Side-chain changes in a nanobody against a PadR-family transcription regulator

The target is a PadR N-terminal domain-containing protein from Bacillota, possibly a single domain of it: MSITADIIRGHTETIILANLMEHDSYGYQINKDILRKTDNRYELKEATLYTAFRRLEQAGYITAYWGDEKVGARRRYYSITQEGRKACERGLREWKEAKAMIDRLLEPAQ

The starting binder is a 118-residue nanobody: EVQLVESGGGVVQPGRSLRLSCAASGFDIRFYRMHWVRQAPGKGLEWIGNIFLLDNTNYNPSLKSLVTISRDDSTNTLYLQMNSLRAEDTAIYYCARLRSHPSGGSYWGKGTLVTVSS

Structure prediction before any mutation:
Amino acid sequence: MSITADIIRGHTETIILANLMEHDSYGYQINKDILRKTDNRYELKEATLYTAFRRLEQAGYITAYWGDEKVGARRRYYSITQEGRKACERGLREWKEAKAMIDRLLEPAQ
Amino acid sequence: EVQLVESGGGVVQPGRSLRLSCAASGFDIRFYRMHWVRQAPGKGLEWIGNIFLLDNTNYNPSLKSLVTISRDDSTNTLYLQMNSLRAEDTAIYYCARLRSHPSGGSYWGKGTLVTVSS
Repeated sequence: MSITADIIRGHTETIILANLMEHDSYGYQINKDILRKTDNRYELKEATLYTAFRRLEQAGYITAYWGDEKVGARRRYYSITQEGRKACERGLREWKEAKAMIDRLLEPAQ
Repeated sequence: EVQLVESGGGVVQPGRSLRLSCAASGFDIRFYRMHWVRQAPGKGLEWIGNIFLLDNTNYNPSLKSLVTISRDDSTNTLYLQMNSLRAEDTAIYYCARLRSHPSGGSYWGKGTLVTVSS
């Protein structure tokens, strides 16, 4: 398993919240967006995704509703809450700080 | 209710600077992507830029060197700083919180008119 995959997996909840900041979405669409943003190199396993949805719902960061699909089965959409938006901002801030520290530690000796 | 109220427009001479304000109520602008958009007389809407989490900004490449978007979280106010104004910057300037939910709506202010003329 690559270090990139480990790092991404450790931020699963923040990645989901970030995806929901712009519009509501559902599991398949979130994974499509992840694939697109990573040039088809990363996607979440279904079990990982649903575990994260459950945790985010229990924390009050997202809510769910059934979509208005005209064809096929109705999809379970997720909407980010105000607390979810705050949690997303915290997660992005923590990553920014961690990245800055890692970058300095990995910089060749000056 | 969500409300956006722009202010700070008026008549300014070419080459001057102007700061527009957008007072937001009914939500915390810190946690939404907020946009500035303008419409020159007889023209369509032109996107200026936005600001999002951690003060990350994105700008229309054609305006990037002339504008700065910022916000004050304590007053829930969005700002647009415009420098080196030109006659072609004459427009109605809007702030907006665009749709984030399939059943939700976009929210726009009424706009503030900026006229650049000698």

The site on the target includes a loop from Met21 to Asp24 and a helix bearing Gln82, Arg85, Lys86, Glu89, Leu92 and Arg93, along with strand residues Tyr65, Ser79 and Ile80. Initially, binder Phe31, Tyr32, Leu53 and Leu54 lie against the helix, while binder Arg33, Phe52 and His101 meet the loop. Numbering is sequential along each chain, and residues below belong to the binder unless attributed to the target.

Every structure and every effect on binding here comes from computation, not experiment. Each mutant is compared with the parent sequence, meaning the best design up to that point.

The p.Phe31Leu, p.Pro102Arg mutant shows improved predicted binding and becomes the parent sequence. Leu31 in CDR1 does what phenylalanine did, resting against target Arg85, Lys86 and Glu89 with a backbone hydrogen bond to that arginine. In CDR3, where proline had no lasting contact, Arg102 lies against target Tyr65 and makes a backbone hydrogen bond to target Asp24. Neighbouring His101 also picks up target Leu20 and Met21. The new contacts point to CDR3, but neither change is tested alone.

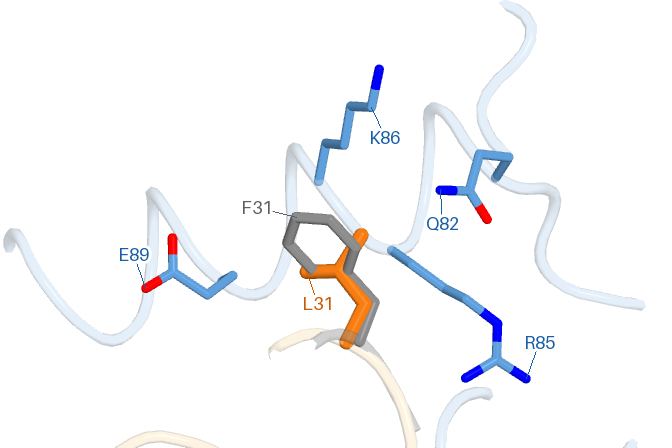
The p.Phe31Leu change, with the old side chain in gray, the new one in orange, and target Gln82, Arg85, Lys86 and Glu89 in blue. Throughout, dashed lines are the polar contacts of just the one model drawn; the text follows the consensus of the predictions, so the two can differ.

With p.Leu54Trp and p.His101Phe, the modelled association deteriorates sharply. Trp54 in CDR2 keeps leucine's contacts with target Leu92 and Arg93 and extends to target Lys96. Phe101, however, leaves the surface, whereas histidine sat against the target loop and hydrogen-bonded to target Arg85 and the target Leu20 backbone. A phenyl ring cannot make those bonds, which may account for part of the loss.

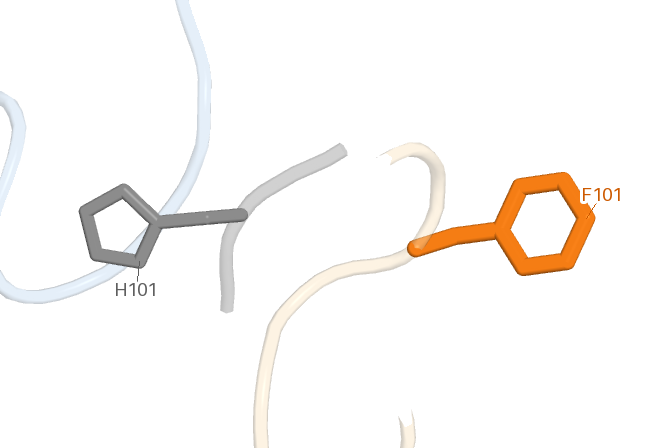
The p.His101Phe change, with the old binder overlaid on the new pose and no target residue near enough to draw.

Predicted affinity for p.Leu31Tyr is compromised. Tyrosine keeps leucine's contacts with the target helix, so nothing local explains the drop. Elsewhere, Arg30 gains a salt bridge to target Glu89, but His101 lets go of target Leu20, Met21 and His23, suggesting an indirect cost at the loop.

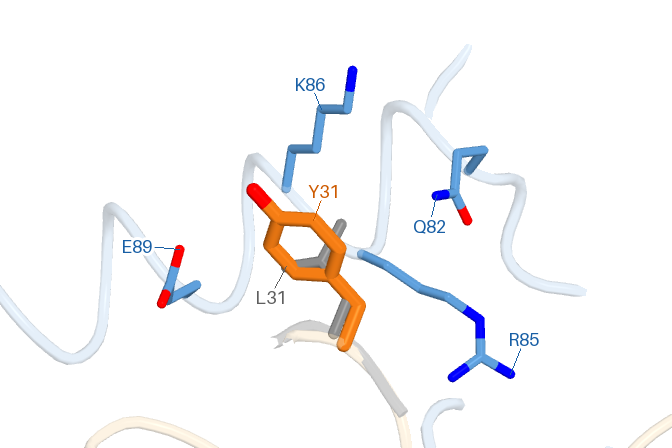
The p.Leu31Tyr change beside target Gln82, Arg85, Lys86 and Glu89.

The pair p.Arg30Tyr and p.Leu31Trp roughly matches the parent sequence in computed binding and is not kept. Tyr30 adds a hydrogen bond to target Glu89, and Trp31 adds target Gln82 to leucine's contacts. Meanwhile Tyr32 loses its bond to that glutamine, and His101 loses target Leu20 and Met21. Gains and losses may cancel, and a large ring at 31 appears tolerable in this pairing.

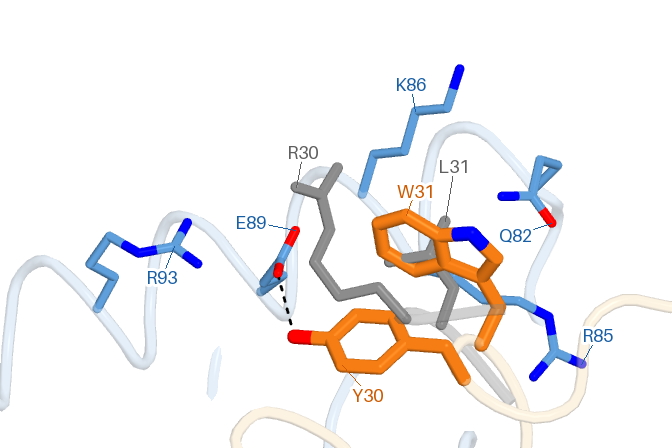
The p.Leu31Trp and p.Arg30Tyr changes with target Gln82, Arg85, Lys86, Glu89 and Arg93.

The p.Asp28His, p.Phe52Tyr mutant shows reduced predicted binding. Residue 28 only grazes target Gln82 in either form, and Tyr52 sits on target Met21 as phenylalanine did. The visible losses are elsewhere, including the hydrogen bonds from Tyr32 to target Gln82 and from His101 to target Leu20. Either change could be responsible.

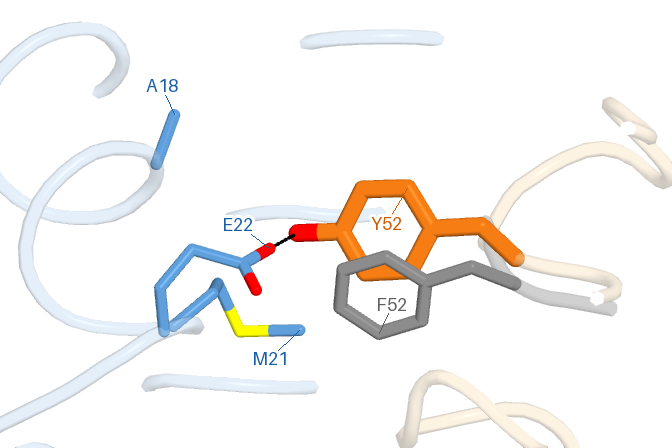
The p.Phe52Tyr change near target Ala18, Met21 and Glu22.

With p.Arg30Ile and p.Phe52Tyr, the association is predicted to deteriorate greatly. Ile30 gives up arginine's contact with target Glu89, removing a positive charge near that acid. Tyr52 moves from target Met21 to hydrogen-bond with target Glu22. Both Tyr52 mutants fare poorly, though each carries a second change.

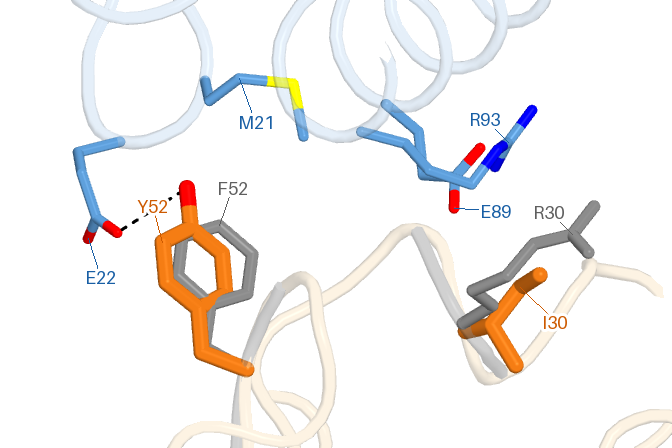
The p.Phe52Tyr and p.Arg30Ile changes with target Met21, Glu22, Glu89 and Arg93.

Expected affinity for p.Arg30Glu with p.His101Arg is compromised. Glu30 loses contact with target Glu89, plausibly because like charges repel. Arg101 merely brushes target His23 and Asp24 and makes none of histidine's hydrogen bonds, while Arg102 loses its backbone bond to that aspartate. Positive charge alone seems insufficient to engage this acidic loop.

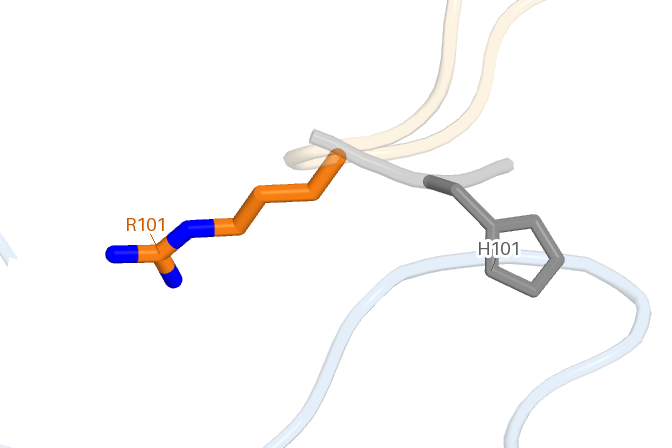
The p.His101Arg change, with the old binder superimposed on the new pose and no target residue within drawing range.

On its own, p.Leu54His falls far below the parent sequence in predicted binding. Leucine lay against target Leu92 and Arg93, but the mutant cannot be placed reliably, so its contacts are unknown. A reasonable inference is that this patch, a leucine and the hydrocarbon stem of an arginine, prefers an aliphatic partner to a polar ring.

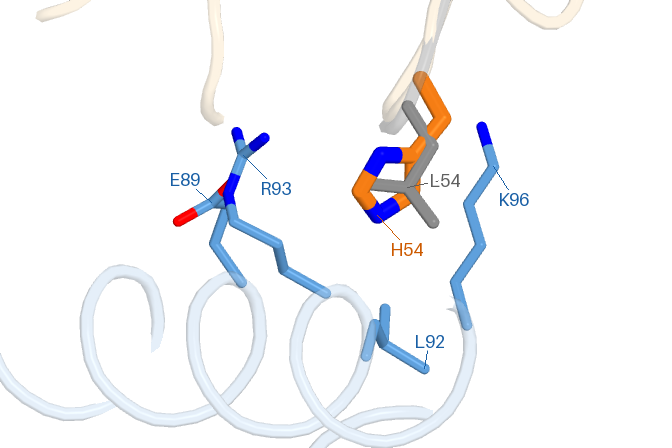
The p.Leu54His change with target Glu89, Leu92, Arg93 and Lys96.

The p.Phe52Met, p.Arg99Tyr mutant shows improved modelled binding and is the new parent sequence. Arg99 had no stable partner, whereas Tyr99 lies along target Met21, Glu22 and His23 and hydrogen-bonds to both the backbone and side chain of target Asp24. Met52 and His101 withdraw from target Met21, and Arg33 moves onto it. A ring tipped with a hydroxyl seems well suited to this partly polar loop, although the two changes share the credit.

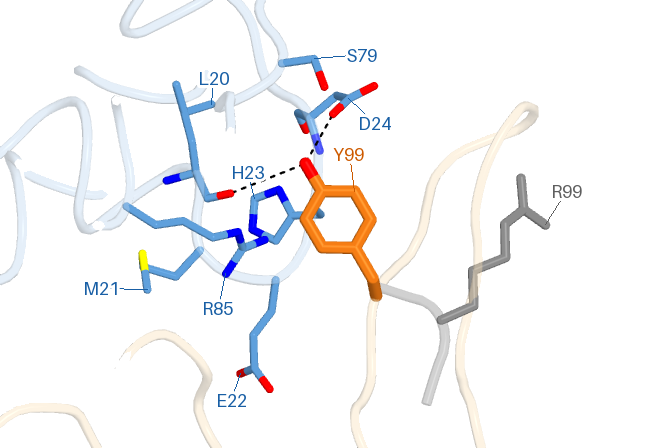
The p.Arg99Tyr change with target Leu20 through Asp24, Ser79 and Arg85.

With p.Ser100Lys and p.Gly104Gln, the computed association seems to hold, and the parent sequence stays. Residue 100 bonds to target Glu22 backbone to backbone, which either amino acid can do. Gln104, unlike glycine, hydrogen-bonds to target Ser79, Arg85 and the Ile80 backbone. These bonds bring no clear benefit, perhaps because they only replace bonds to water.

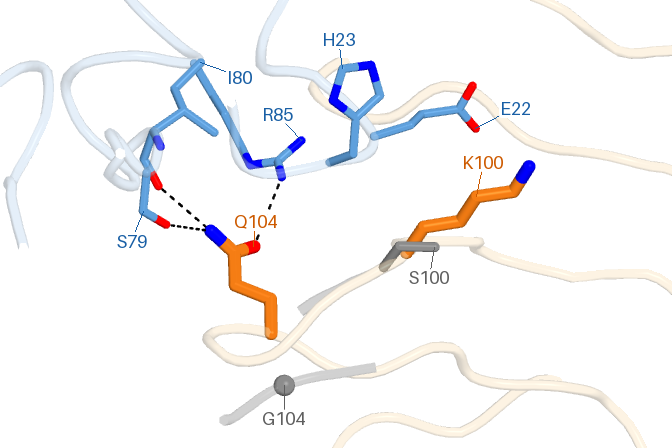
The p.Ser100Lys and p.Gly104Gln changes with target Glu22, His23, Ser79, Ile80 and Arg85.

Predicted affinity for p.Tyr99Ile with p.His101Gln is essentially unaltered, and neither is carried forward. Ile99 only skims the loop that tyrosine covered. Gln101 stays against target Asp24 but trades histidine's hydrogen bond there for bonds to target Ser79, Arg85 and the Ile80 backbone, which may compensate.

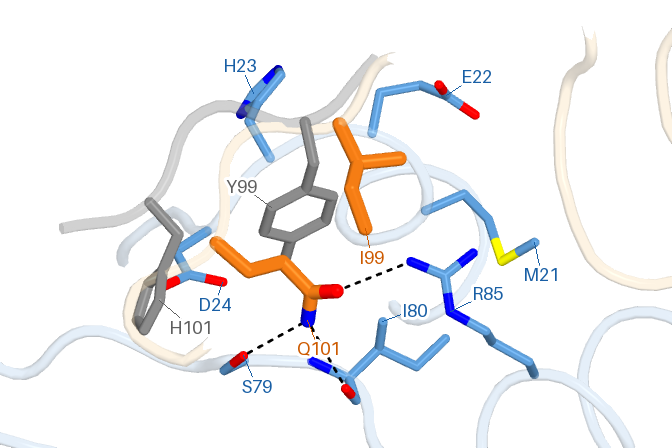
The p.Tyr99Ile and p.His101Gln changes with target Met21 through Asp24, Ser79, Ile80 and Arg85.

The pair p.Leu31Phe and p.Tyr99Arg, restoring two starting residues, is predicted to underperform the parent sequence by a wide margin. Phe31 keeps leucine's contacts. Arg99 loses all of tyrosine's, and Arg33 also loosens its hold on the target loop. Position 99 is the likelier cause, though it is not isolated.

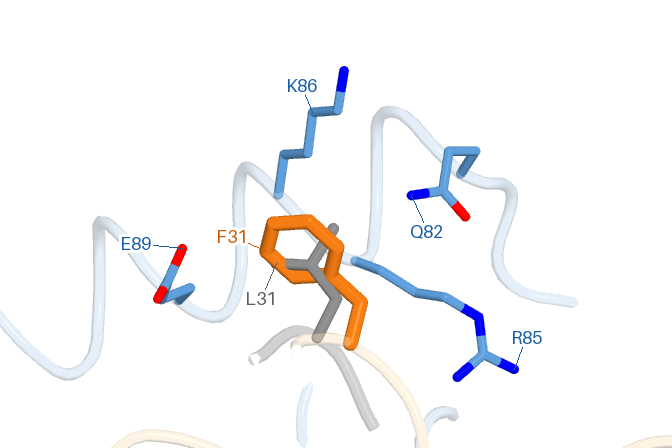
The p.Leu31Phe change beside target Gln82, Arg85, Lys86 and Glu89.

The p.Leu31Tyr, p.Leu98Lys mutant shows reduced computed binding. Tyr31 keeps the same helix contacts, and Lys98, despite its complementary charge, stays as marginal to target Glu22 as leucine was. Arg33 loses target Met21 and its hydrogen bond to the backbone of target Ala18, which may contribute.

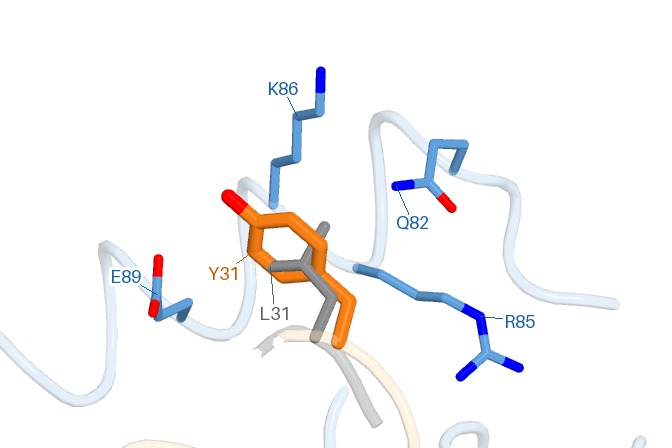
The p.Leu31Tyr change with target Gln82, Arg85, Lys86 and Glu89 around it.

With p.Leu31Tyr alone on this parent sequence, the modelled association again deteriorates, so a drop does not require Lys98. Tyr31 still touches the helix but lacks the backbone bond to target Arg85. Arg33 suffers the same losses as before, and His35 loses its hydrogen bond to target Glu22. Tyrosine here repeatedly seems to unsettle contacts at the loop.

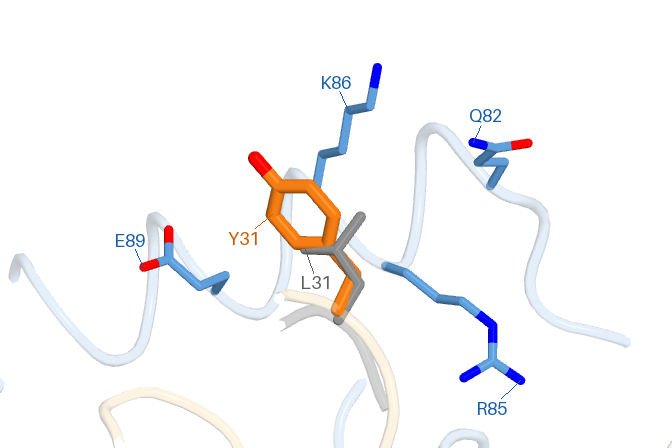
The p.Leu31Tyr change facing target Gln82, Arg85, Lys86 and Glu89.

Predicted affinity for p.Arg33Tyr is improved, and this CDR1 change joins the parent sequence. Tyr33 rests on target Met21 and Glu22 as arginine did, but without the salt bridge to that glutamate or the bond to target Ala18. The contacts alone do not explain the gain. A rigid ring may cover the methionine better, or cost less to bury than a charge.

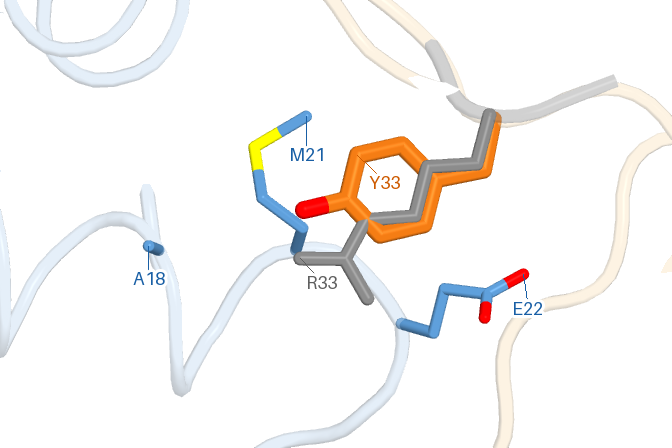
The p.Arg33Tyr change near target Ala18, Met21 and Glu22.

The pair p.Leu98Asp and p.Arg102Lys falls far short of the parent sequence in expected binding. Asp98 remains peripheral, glancing off target Arg85 instead of target Glu22. Lys102 loses arginine's contact with target Tyr65, and Tyr99 comes away from target Met21, Glu22 and His23. An acid near the acidic loop, the loss of arginine's flat guanidinium group, or both could be to blame.

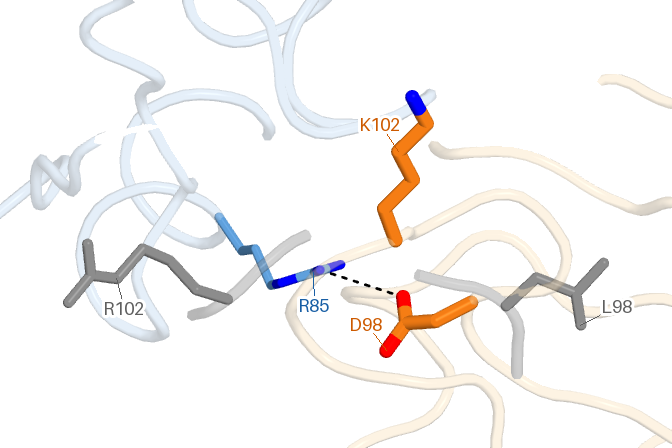
The p.Arg102Lys and p.Leu98Asp changes with target Arg85, the old binder overlaid on the new pose.

The best design overall carries p.Phe31Leu, p.Arg33Tyr, p.Phe52Met, p.Arg99Tyr and p.Pro102Arg. It is predicted to bind far better than the start, and its interface is modelled with confidence.

Its sequence is: EVQLVESGGGVVQPGRSLRLSCAASGFDIRLYYMHWVRQAPGKGLEWIGNIMLLDNTNYNPSLKSLVTISRDDSTNTLYLQMNSLRAEDTAIYYCARLYSHRSGGSYWGKGTLVTVSS

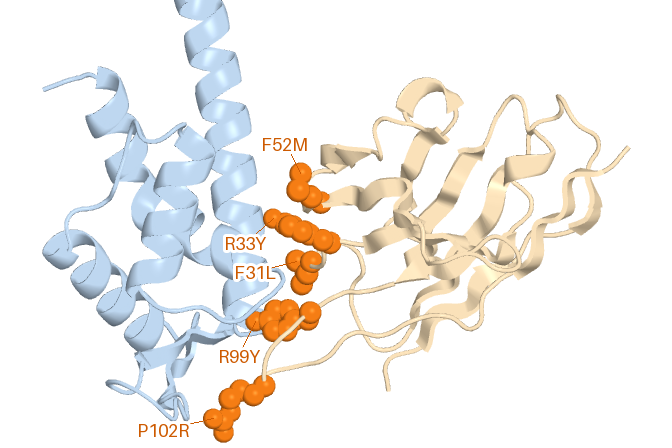
The whole final complex, with the target in pale blue, the binder in pale orange and side chains that differ from the start as orange spheres.

Against the target helix, the predictions favor leucines at binder positions 31 and 54, supported by the unchanged Tyr32 and Leu53. Against the target loop from Met21 to Asp24, they favor tyrosines over arginines at 33 and 99, despite the loop's negative charge. Around these, His35, the Ser100 backbone, His101 and Ser103 supply hydrogen bonds, and Arg102 reaches target Tyr65. Position 101 seems to want a medium-sized polar side chain, histidine or perhaps glutamine.

The clearest things to avoid are tyrosine at 31 and histidine at 54, each tested alone. Paired changes also cast doubt on isoleucine or glutamate at 30, tyrosine at 52, tryptophan at 54, aspartate at 98, phenylalanine or arginine at 101, and lysine at 102. Extra hydrogen bonds do not reliably help, and the predictions favor a binder that stays closely fitted to both the helix and the loop.